The site on this target, a glycosyltransferase family 2 protein from Bacteroides thetaiotaomicron, posed a problem of mixed chemistry. Aromatic and aliphatic side chains, spread over helices and loops, lay beside a run of positive charges. A binder had to cover the oily surface without stranding polar groups away from water or a partner.

The target sequence: MRYVLPKFTFSLCVYFKKSLDSILYQTLLPAEVVLVKDGILTDDLNCIVKEYSQKYPILKVISLPVNQGLGKALNEGLKHCSYDLVARMDTDDIAKPDRFEKQIRVFQEHPELDVVGAWIDEFEETTSNIISTRKLPEVHDDICQFAKKRNPENHPVIMFRKQAVLAAGGYQHFPLFEDYYLWIRMLQNGAKFYNIQESLLYFR

The starting nanobody: QVQLVESGGGLVQPGGRLRLSCAASGFRFEILMMQWYRQSPGTERELVAAILGDNDKTDYGDSVKGRFTISRDNAKTTVYLEMNSLKPEDTATYYCSALDLVGRYWGRGTQVTVSS

Predicted starting complex, target first:
């Protein structure tokens, strides 16, 4: 499990703690959490990272000296992931408690899959204030048809096989399109996709 | 047969402007992304600009951001690159590229030369 840590003001420290806690209190715990620091962080964020890395041995912190963009940060994080199944999340989002359990169950029941996504709930201020849900098609063939028109995955809630991502060339630097471009290249390689038909993440 | 045909290149003075066009034809599948790349002698091709096939989301390379604009026609068969405030560093062969679910396609390129 890993995600990119953004450069932000003091107010994001509260959001970062809630985000990280949502990963650490899953019903199925990750074996590893890779946190990528993309450039120089505020002192408040660094203090939180230090506190949590001392508390949680599964937390691995990777520091990038210069902000190189989301795609390069994600690729660097992938190099440090020890396991084939990788879930990602942004540092201001909140995973629902059973996200990993549900996604891992899908991979166990359908080992031919390479990418398992889900829906996400957009919220305002608190997770009890849901303003919309980003829904996506469920099965591979419908995902392929959807991909002809728009991005078929919610990147904040994705779980994928590391080797399938690497075989497609990984994330490539192109900030607004790096995940959609990756999915297109994976589909061209014959990768198999599935989206769980419920929300597994609160997207801020 | 998929074809991408660039036009509008040429010689221009520093600070000048050019408009490149790329006409796309022969596609059997929906175009997912249209892009402009460029290549100077002795370098690798670099991404200049991109536009998604079904919406107006665009992105640009850092060296051209604010000076170049990618757009397309209503039929989504022609993509444009408006290049303003041109610099000698912008001298390159400019290539149009398109991506669908089965492949990536390239045009033959058009030369842009920025020189006094």
């Amino acid at each position: 499990m890993r995600y990119v840590l953004p450069k932000f003001t003091f107010s994001l420290c509260v959001y970062f703690k809630k985000s990280l806690d949502s990963i650490l209190y899953q019903t199925l715990l990750p074996a590893e959490v890779v946190l990528v620091k993309d450039g120089i962080l505020t002192d408040d964020l660094n203090c939180i990272v230090k506190e949590y890395s001392q508390k949680y041995p599964i937390l691995k912190v990777i520091s990038l000296p210069v902000n190189q963009g989301l795609g390069k940060a994600l690729n660097e994080g992938l190099k440090h992931c020890s396991y084939d199944l990788v879930a990602r999340m942004d540092t201001d989002d909140i995973a629902k408690p059973d996200r990993f359990e549900k996604q891992i169950r899908v991979f166990q029941e359908h080992p031919e899959l390479d990418v398992v996504g889900a829906w996400i709930d957009e919220f305002e201020e608190t997770t009890s204030n849901i303003i919309s849900t980003r829904k996506l098609p469920e099965v591979h063939d419908d995902i392929c048809q959807f991909a002809k028109k728009r991005n078929p995955e919610n990147h904040p809630v994705i779980m994928f096989r590391k080797q399938a991502v690497l075989a497609a060339g990984g994330y490539q630097h192109f900030p607004l399109f790096e995940d959609y471009y990756l999915w297109i290249r994976m589909l061209q390689n014959g990768a198999k996709f599935y989206n769980i038909q419920e929300s597994l993440l609160y997207f801020r | 047969q998929v074809q991408l045909v660039e036009s509008g290149g040429g010689l221009v003075q520093p600070g000048g402007r050019l408009r490149l066009s790329c006409a796309a034809s022969g596609f059997r599948f929906e175009i997912l992304m249209m892009q402009w790349y460029r290549q100077s002698p002795g370098t690798e091709r670099e991404l200049v600009a991109a536009i998604l096939g079904d919406n107006d989301k665009t992105d640009y390379g850092d060296s051209v951001k604010g000076r170049f604009t990618i757009s397309r026609d209503n039929a989504k068969t022609t993509v444009y690159l408006e290049m303003n405030s041109l610099k000698p560093e912008d001298t390159a062969t400019y290539y149009c590229s398109a991506l669908d679910l089965v492949g990536r396609y390239w045009g033959r390129g058009t030369q842009v030369t920025v020189s006094s």

Every structure and every effect on binding described here was predicted by computer, and none was measured. Numbering runs sequentially along each chain, not by an antibody scheme. All substitutions were in the binder, and all residues cited from C144 upward belong to the target. Each mutant was made from, and compared with, the working design, meaning the best one so far.

## Mutant 1: two changes in CDR1

E30P with L32A gave a large predicted loss. In the starting binder, E30 formed a salt bridge with the target's K149, and L32 lay against K148 and I184. Proline removed the charge and alanine removed most of the leucine side chain. The mutant could not be placed reliably on the target, so neither change could be singled out.

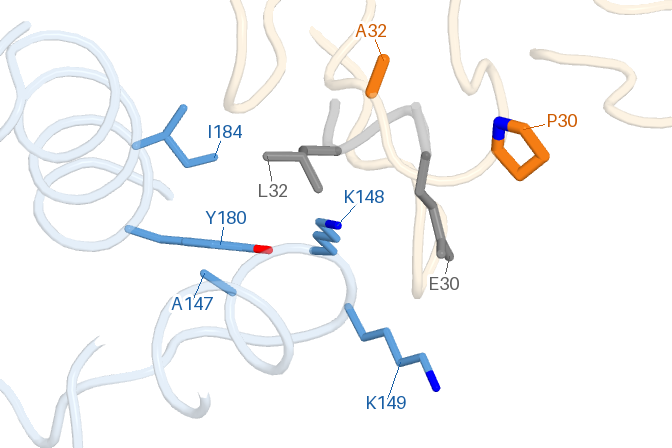
L32A and E30P near the target's K148, K149 and I184, with old side chains gray, new ones orange and target residues blue. Only one of the repeated predictions is pictured each time, with dashes for its possible hydrogen bonds; the text follows the consensus of the predictions, so the two can differ.

## Mutant 2: CDR1 and position 54

Combining E30P and L32A with D54A also produced a large predicted loss. D54, in CDR2, had rested against K149, so two acidic neighbors of that lysine were now gone. The binding mode was again uncertain. Since the CDR1 pair had already fared badly, this said little about D54A itself.

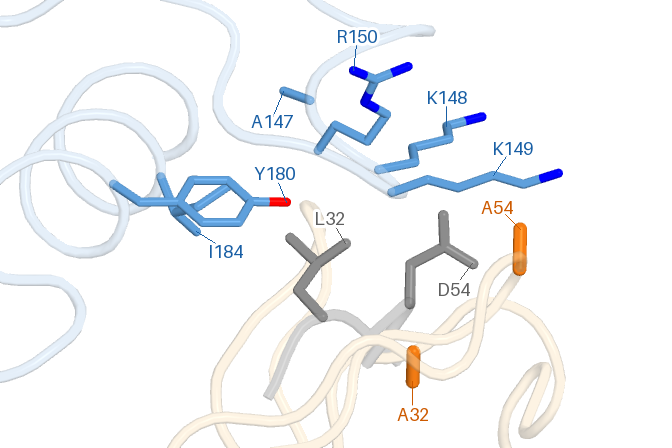
L32A and D54A with the target's K148, K149, R150 and I184.

## Mutant 3: positions 57, 103 and 104

K57E, G103A and R104E brought a predicted gain. In CDR3, E104 kept the arginine's hydrogen bond to Y181 and also packed against it, while A103 gained a backbone hydrogen bond to Q188, which glycine had only grazed. In CDR2, E57 largely gave up the lysine's contact with F177, but D59 gained a hydrogen bond to the L176 backbone.

Two charge reversals may have suited a site bearing positive residues, though no substitution was isolated. All three entered the working design.

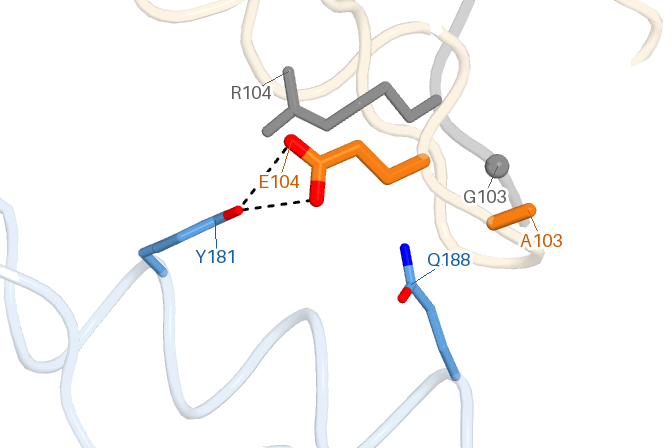
R104E and G103A beside the target's Y181 and Q188.

## Mutant 4: positions 50 and 99

A large predicted loss followed A50T and L99W. A50 in CDR2 had nestled against F174 and F177, and L99 in CDR3 against Y181 and I184. Both replacements were bigger and might have crowded these hydrophobic contacts, but there was no dependable model of the complex to confirm it.

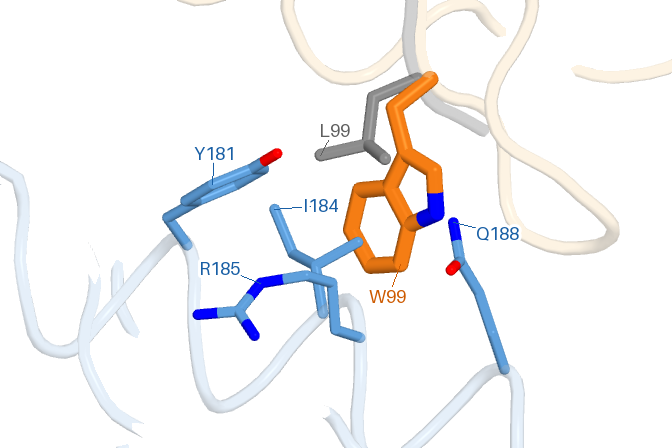
L99W near the target's Y181 and I184, with the mutant laid onto the earlier design's pose.

## Mutant 5: positions 54, 99 and 100

D54N, L99W and D100S likewise came out as a large predicted loss. D54 had touched K149, and the backbone of D100 had hydrogen-bonded to Q188. The new contacts could not be established. Sharing L99W with the previous mutant made the bulky tryptophan a suspect, although it was never tried alone.

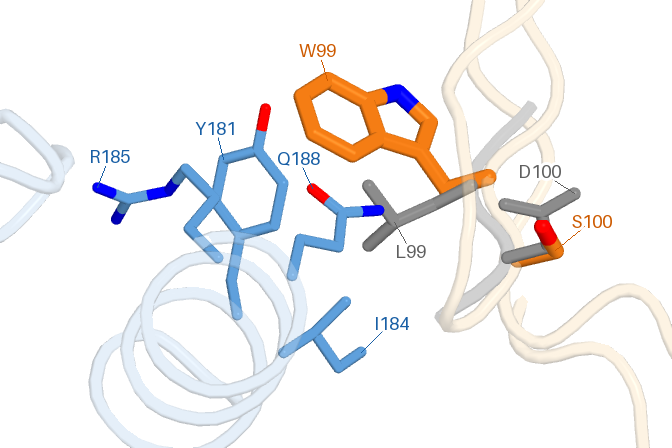
L99W and D100S with the target's Y181, I184, R185 and Q188.

## Mutant 6: CDR2 and position 104

For L52E, N55S, D59R and E104F, the result was a large predicted loss. L52 had packed against F177 and Y180, whereas N55 only brushed K149. D59 had hydrogen-bonded to the backbone of L176 and F177, and E104 to Y181.

No trustworthy pose emerged. Putting a charge against aromatic rings could have been costly, as could replacing two hydrogen-bond acceptors with side chains unable to fill that role.

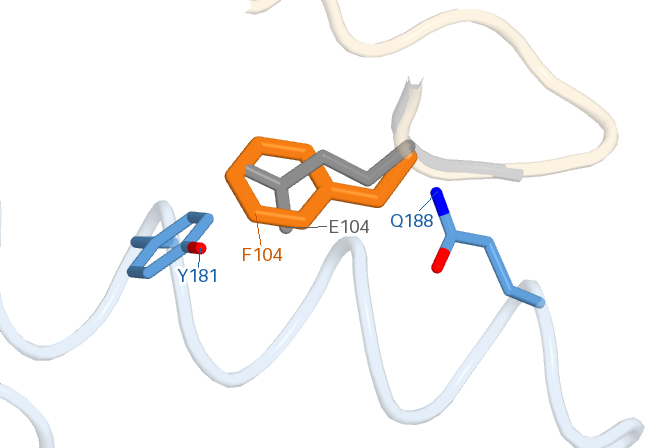
E104F near the target's Y181 and Q188, with the mutant laid onto the earlier design's pose.

## Mutant 7: CDR1 and CDR3

L32I, M33I, L99Y and D100T together caused a large predicted loss. I32 kept K148 and I184 and added Y180, and T100 preserved the backbone bond to Q188. However, I33 touched I184 instead of the methionine's partners, F174 and F177. Y99 left I184 and hydrogen-bonded to Y181, while E104 lost both its bond and its packing there. The new bond apparently did not repay the contacts surrendered.

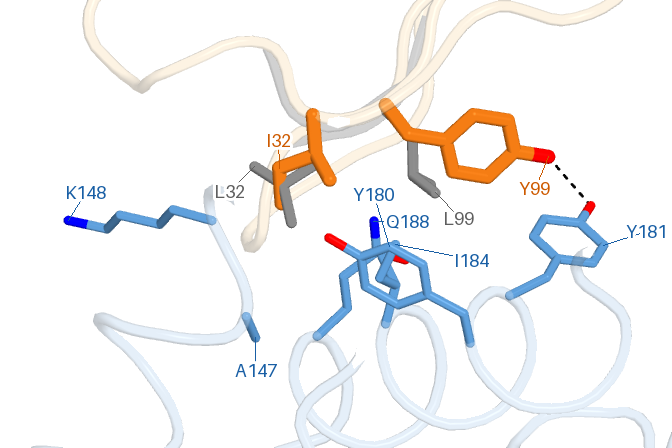
L32I and L99Y among the target's K148, Y180, Y181 and I184.

## Mutant 8: CDR2 and position 101

The set L52V, N55M, T58N and L101F led to a large predicted loss. V52 added F174 to the leucine's contacts, and F101 added C144 to K148 and L187. Positions 55 and 58 stayed peripheral.

Elsewhere, D54 gained a salt bridge to R150 and a backbone bond with K149, but M33 left F177 and picked up Y181. The bonds from D59 to L176 and from A103 to Q188 disappeared. Disturbing the hold on the target's aromatic loop may have outweighed the additions.

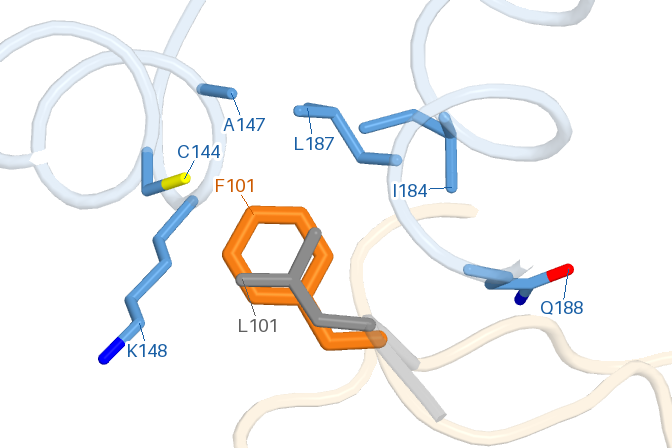
L101F with the target's C144, K148, I184 and L187.

## Mutant 9: position 32

On its own, L32A produced a large predicted loss. Trimming the side chain that had spanned K148 and I184 left the binder without a well-defined placement. In this sequence context, the leucine's nonpolar bulk seemed necessary, and its removal might have been enough to explain the first two mutants.

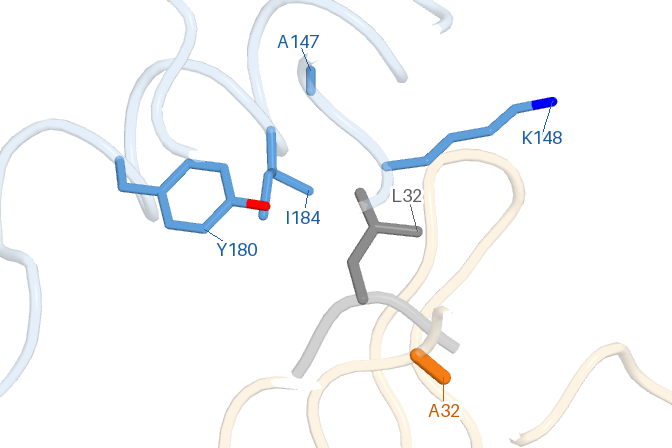
L32A near the target's A147, K148, Y180 and I184.

## Mutant 10: positions 30 and 100

Pairing E30P with D100T yielded a predicted gain. In the working design, E30 no longer made its original salt bridge and simply packed on K148, as proline now did. T100 retained the bond to Q188, which used the backbone and so needed no acidic side chain. E57 gained contact with F177 and L101 with I184, though A103 lost its bond to Q188.

Shedding unpaired charges or stiffening CDR1 may have helped. Both substitutions were carried forward.

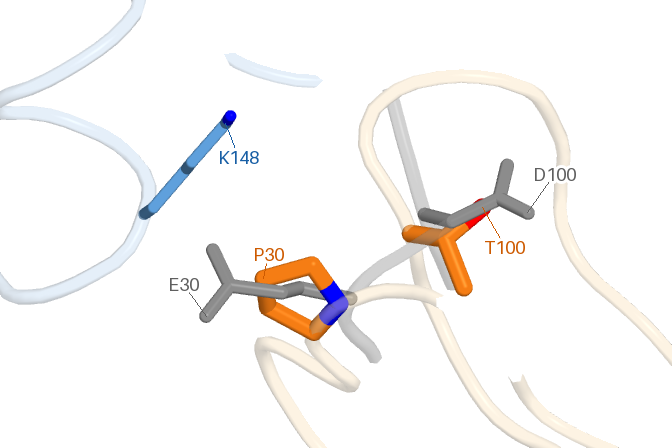
D100T and E30P, with the target's K148.

## Mutant 11: two changes in CDR3

With L101F and E104D came a large predicted loss. F101 kept K148 and L187 but exchanged I184 for A147. D104, one methylene shorter than glutamate, lost the hydrogen bond to Y181, suggesting that reach mattered as well as charge. D59 also lost its bond to the F177 backbone. Either substitution could have been responsible.

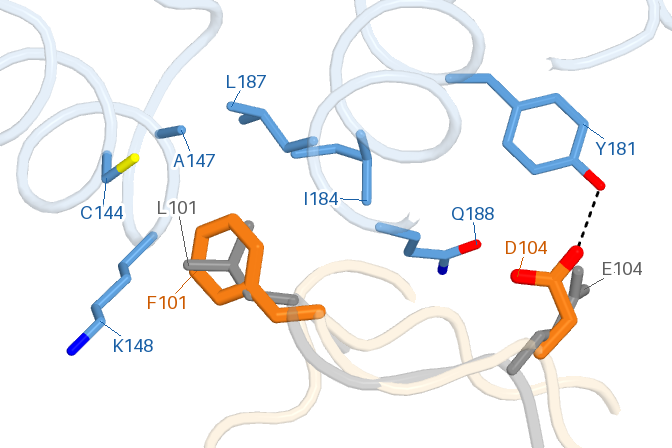
L101F and E104D with the target's A147, K148, Y181, I184 and L187.

## Mutant 12: positions 32, 59 and 100

L32M, D59E and T100I amounted to a large predicted loss. M32 kept the leucine's partners, but E59 lost both bonds to the target's backbone and touched only F177, where aspartate had lain along F174 through F177. I100 made no stable contact.

The binder shifted, with framework L47 moving from F174 to P175 and L176, and P30 leaving K148. Glutamate may have been too long for the aspartate's niche, though the other changes could also have driven the movement.

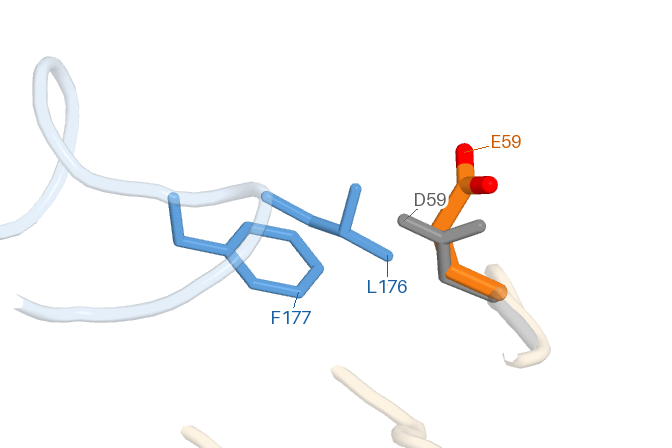
D59E beside the target's L176 and F177, with the old binder laid onto the new pose.

## Mutant 13: positions 32, 59, 99 and 101

The outcome of L32M, D59W, L99V and L101T was a large predicted loss. The three leucines had collectively covered K148, Y181, I184 and L187, and two were now replaced by shorter side chains. Tryptophan could not reproduce the acceptor chemistry of D59. With the pose unresolved, weaker packing and lost hydrogen bonds both remained plausible causes.

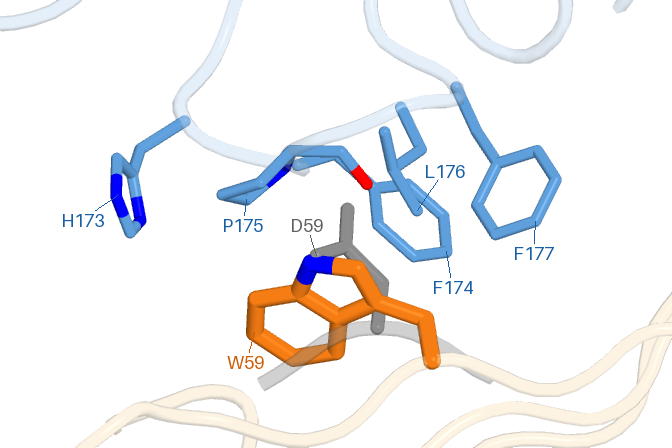
D59W along the target's loop from H173 to F177.

## Mutant 14: position 54

D54A alone delivered a predicted gain. Alanine packed against K149 just as aspartate had, and E57 lost its contact with F177, so the contacts did not explain the improvement. The aspartate had formed no salt bridge in the working design, and removing it may have spared the cost of partly burying a charge. A54 was kept.

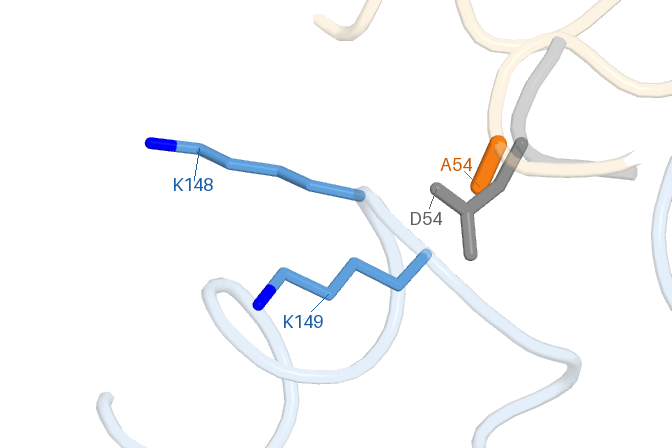
D54A next to the target's K148 and K149.

## Mutant 15: position 28

R28T left predicted binding essentially unchanged. Neither arginine nor threonine at this CDR1 position touched the target consistently, which fitted the neutral result. The working design retained R28.

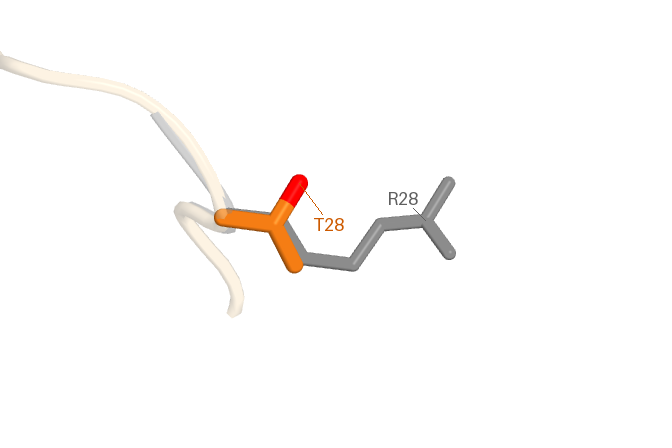
R28T, with no target residue close enough to be drawn.

## Mutant 16: CDR1 and position 53

F29D, L32A, M34R and G53S resulted in a predicted gain. Positions 29, 34 and 53 had no lasting target contact before or after. A32 touched Y180 in place of K148 and I184, L101 traded L187 for C144 and A147, and E57 regained F177.

L32A had been harmful alone in an earlier background. Its companions here, or the substitutions adopted since, may have reshaped the loops to accommodate alanine, but no single change could be credited. All four were kept.

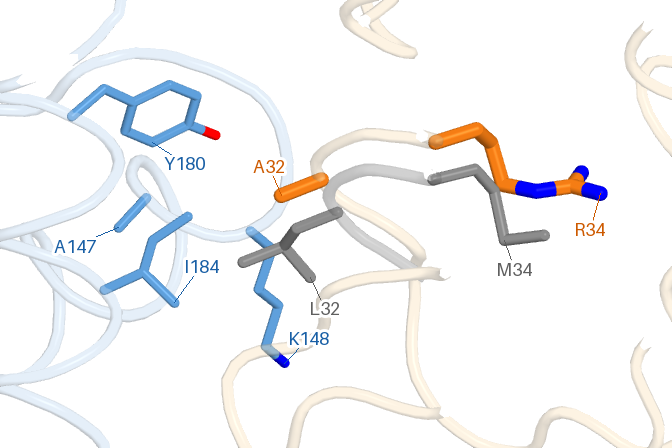
L32A and M34R, with the target's A147, K148, Y180 and I184.

## The best design and what the target favored

Mutant 16 was the best overall, a large predicted gain over the start with a confidently modelled interface. It carried F29D, E30P, L32A, M34R, G53S, D54A, K57E, D100T, G103A and R104E.

Its sequence: QVQLVESGGGLVQPGGRLRLSCAASGFRDPIAMRQWYRQSPGTERELVAAILSANDETDYGDSVKGRFTISRDNAKTTVYLEMNSLKPEDTATYYCSALTLVAEYWGRGTQVTVSS

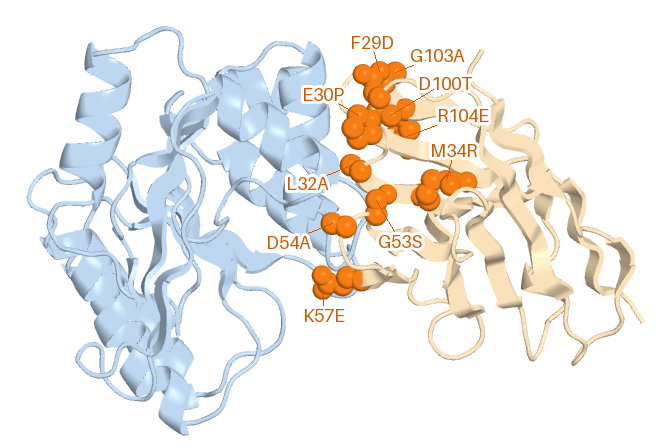
The whole final complex, with the target pale blue, the binder pale orange and side chains that differ from the start as orange spheres.

The predictions favored nonpolar cover for the target's F174, F177 and Y180, supplied by the binder's M33, L47, A50 and L52, with Q35 also against F174 and Y37 hydrogen-bonding to H173. On the helical surface they favored leucine at 99, against Y181 and I184, and at 101, against C144, A147, K148 and I184.

The preferred polar partners were a short aspartate at 59 for the L176 and F177 backbone, a longer glutamate at 104 for Y181, and the backbone of T100 for Q188. Beside K148 and K149, uncharged P30 and A54 served without salt bridges.

The predictions argued against aromatic bulk at 99 or 101, charge at 52, and changes in length or chemistry at 59 or away from glutamate at 104, though this evidence all came from combined substitutions. Shrinking position 32 was favored only alongside other changes, so it needed to be judged together with the loops around it.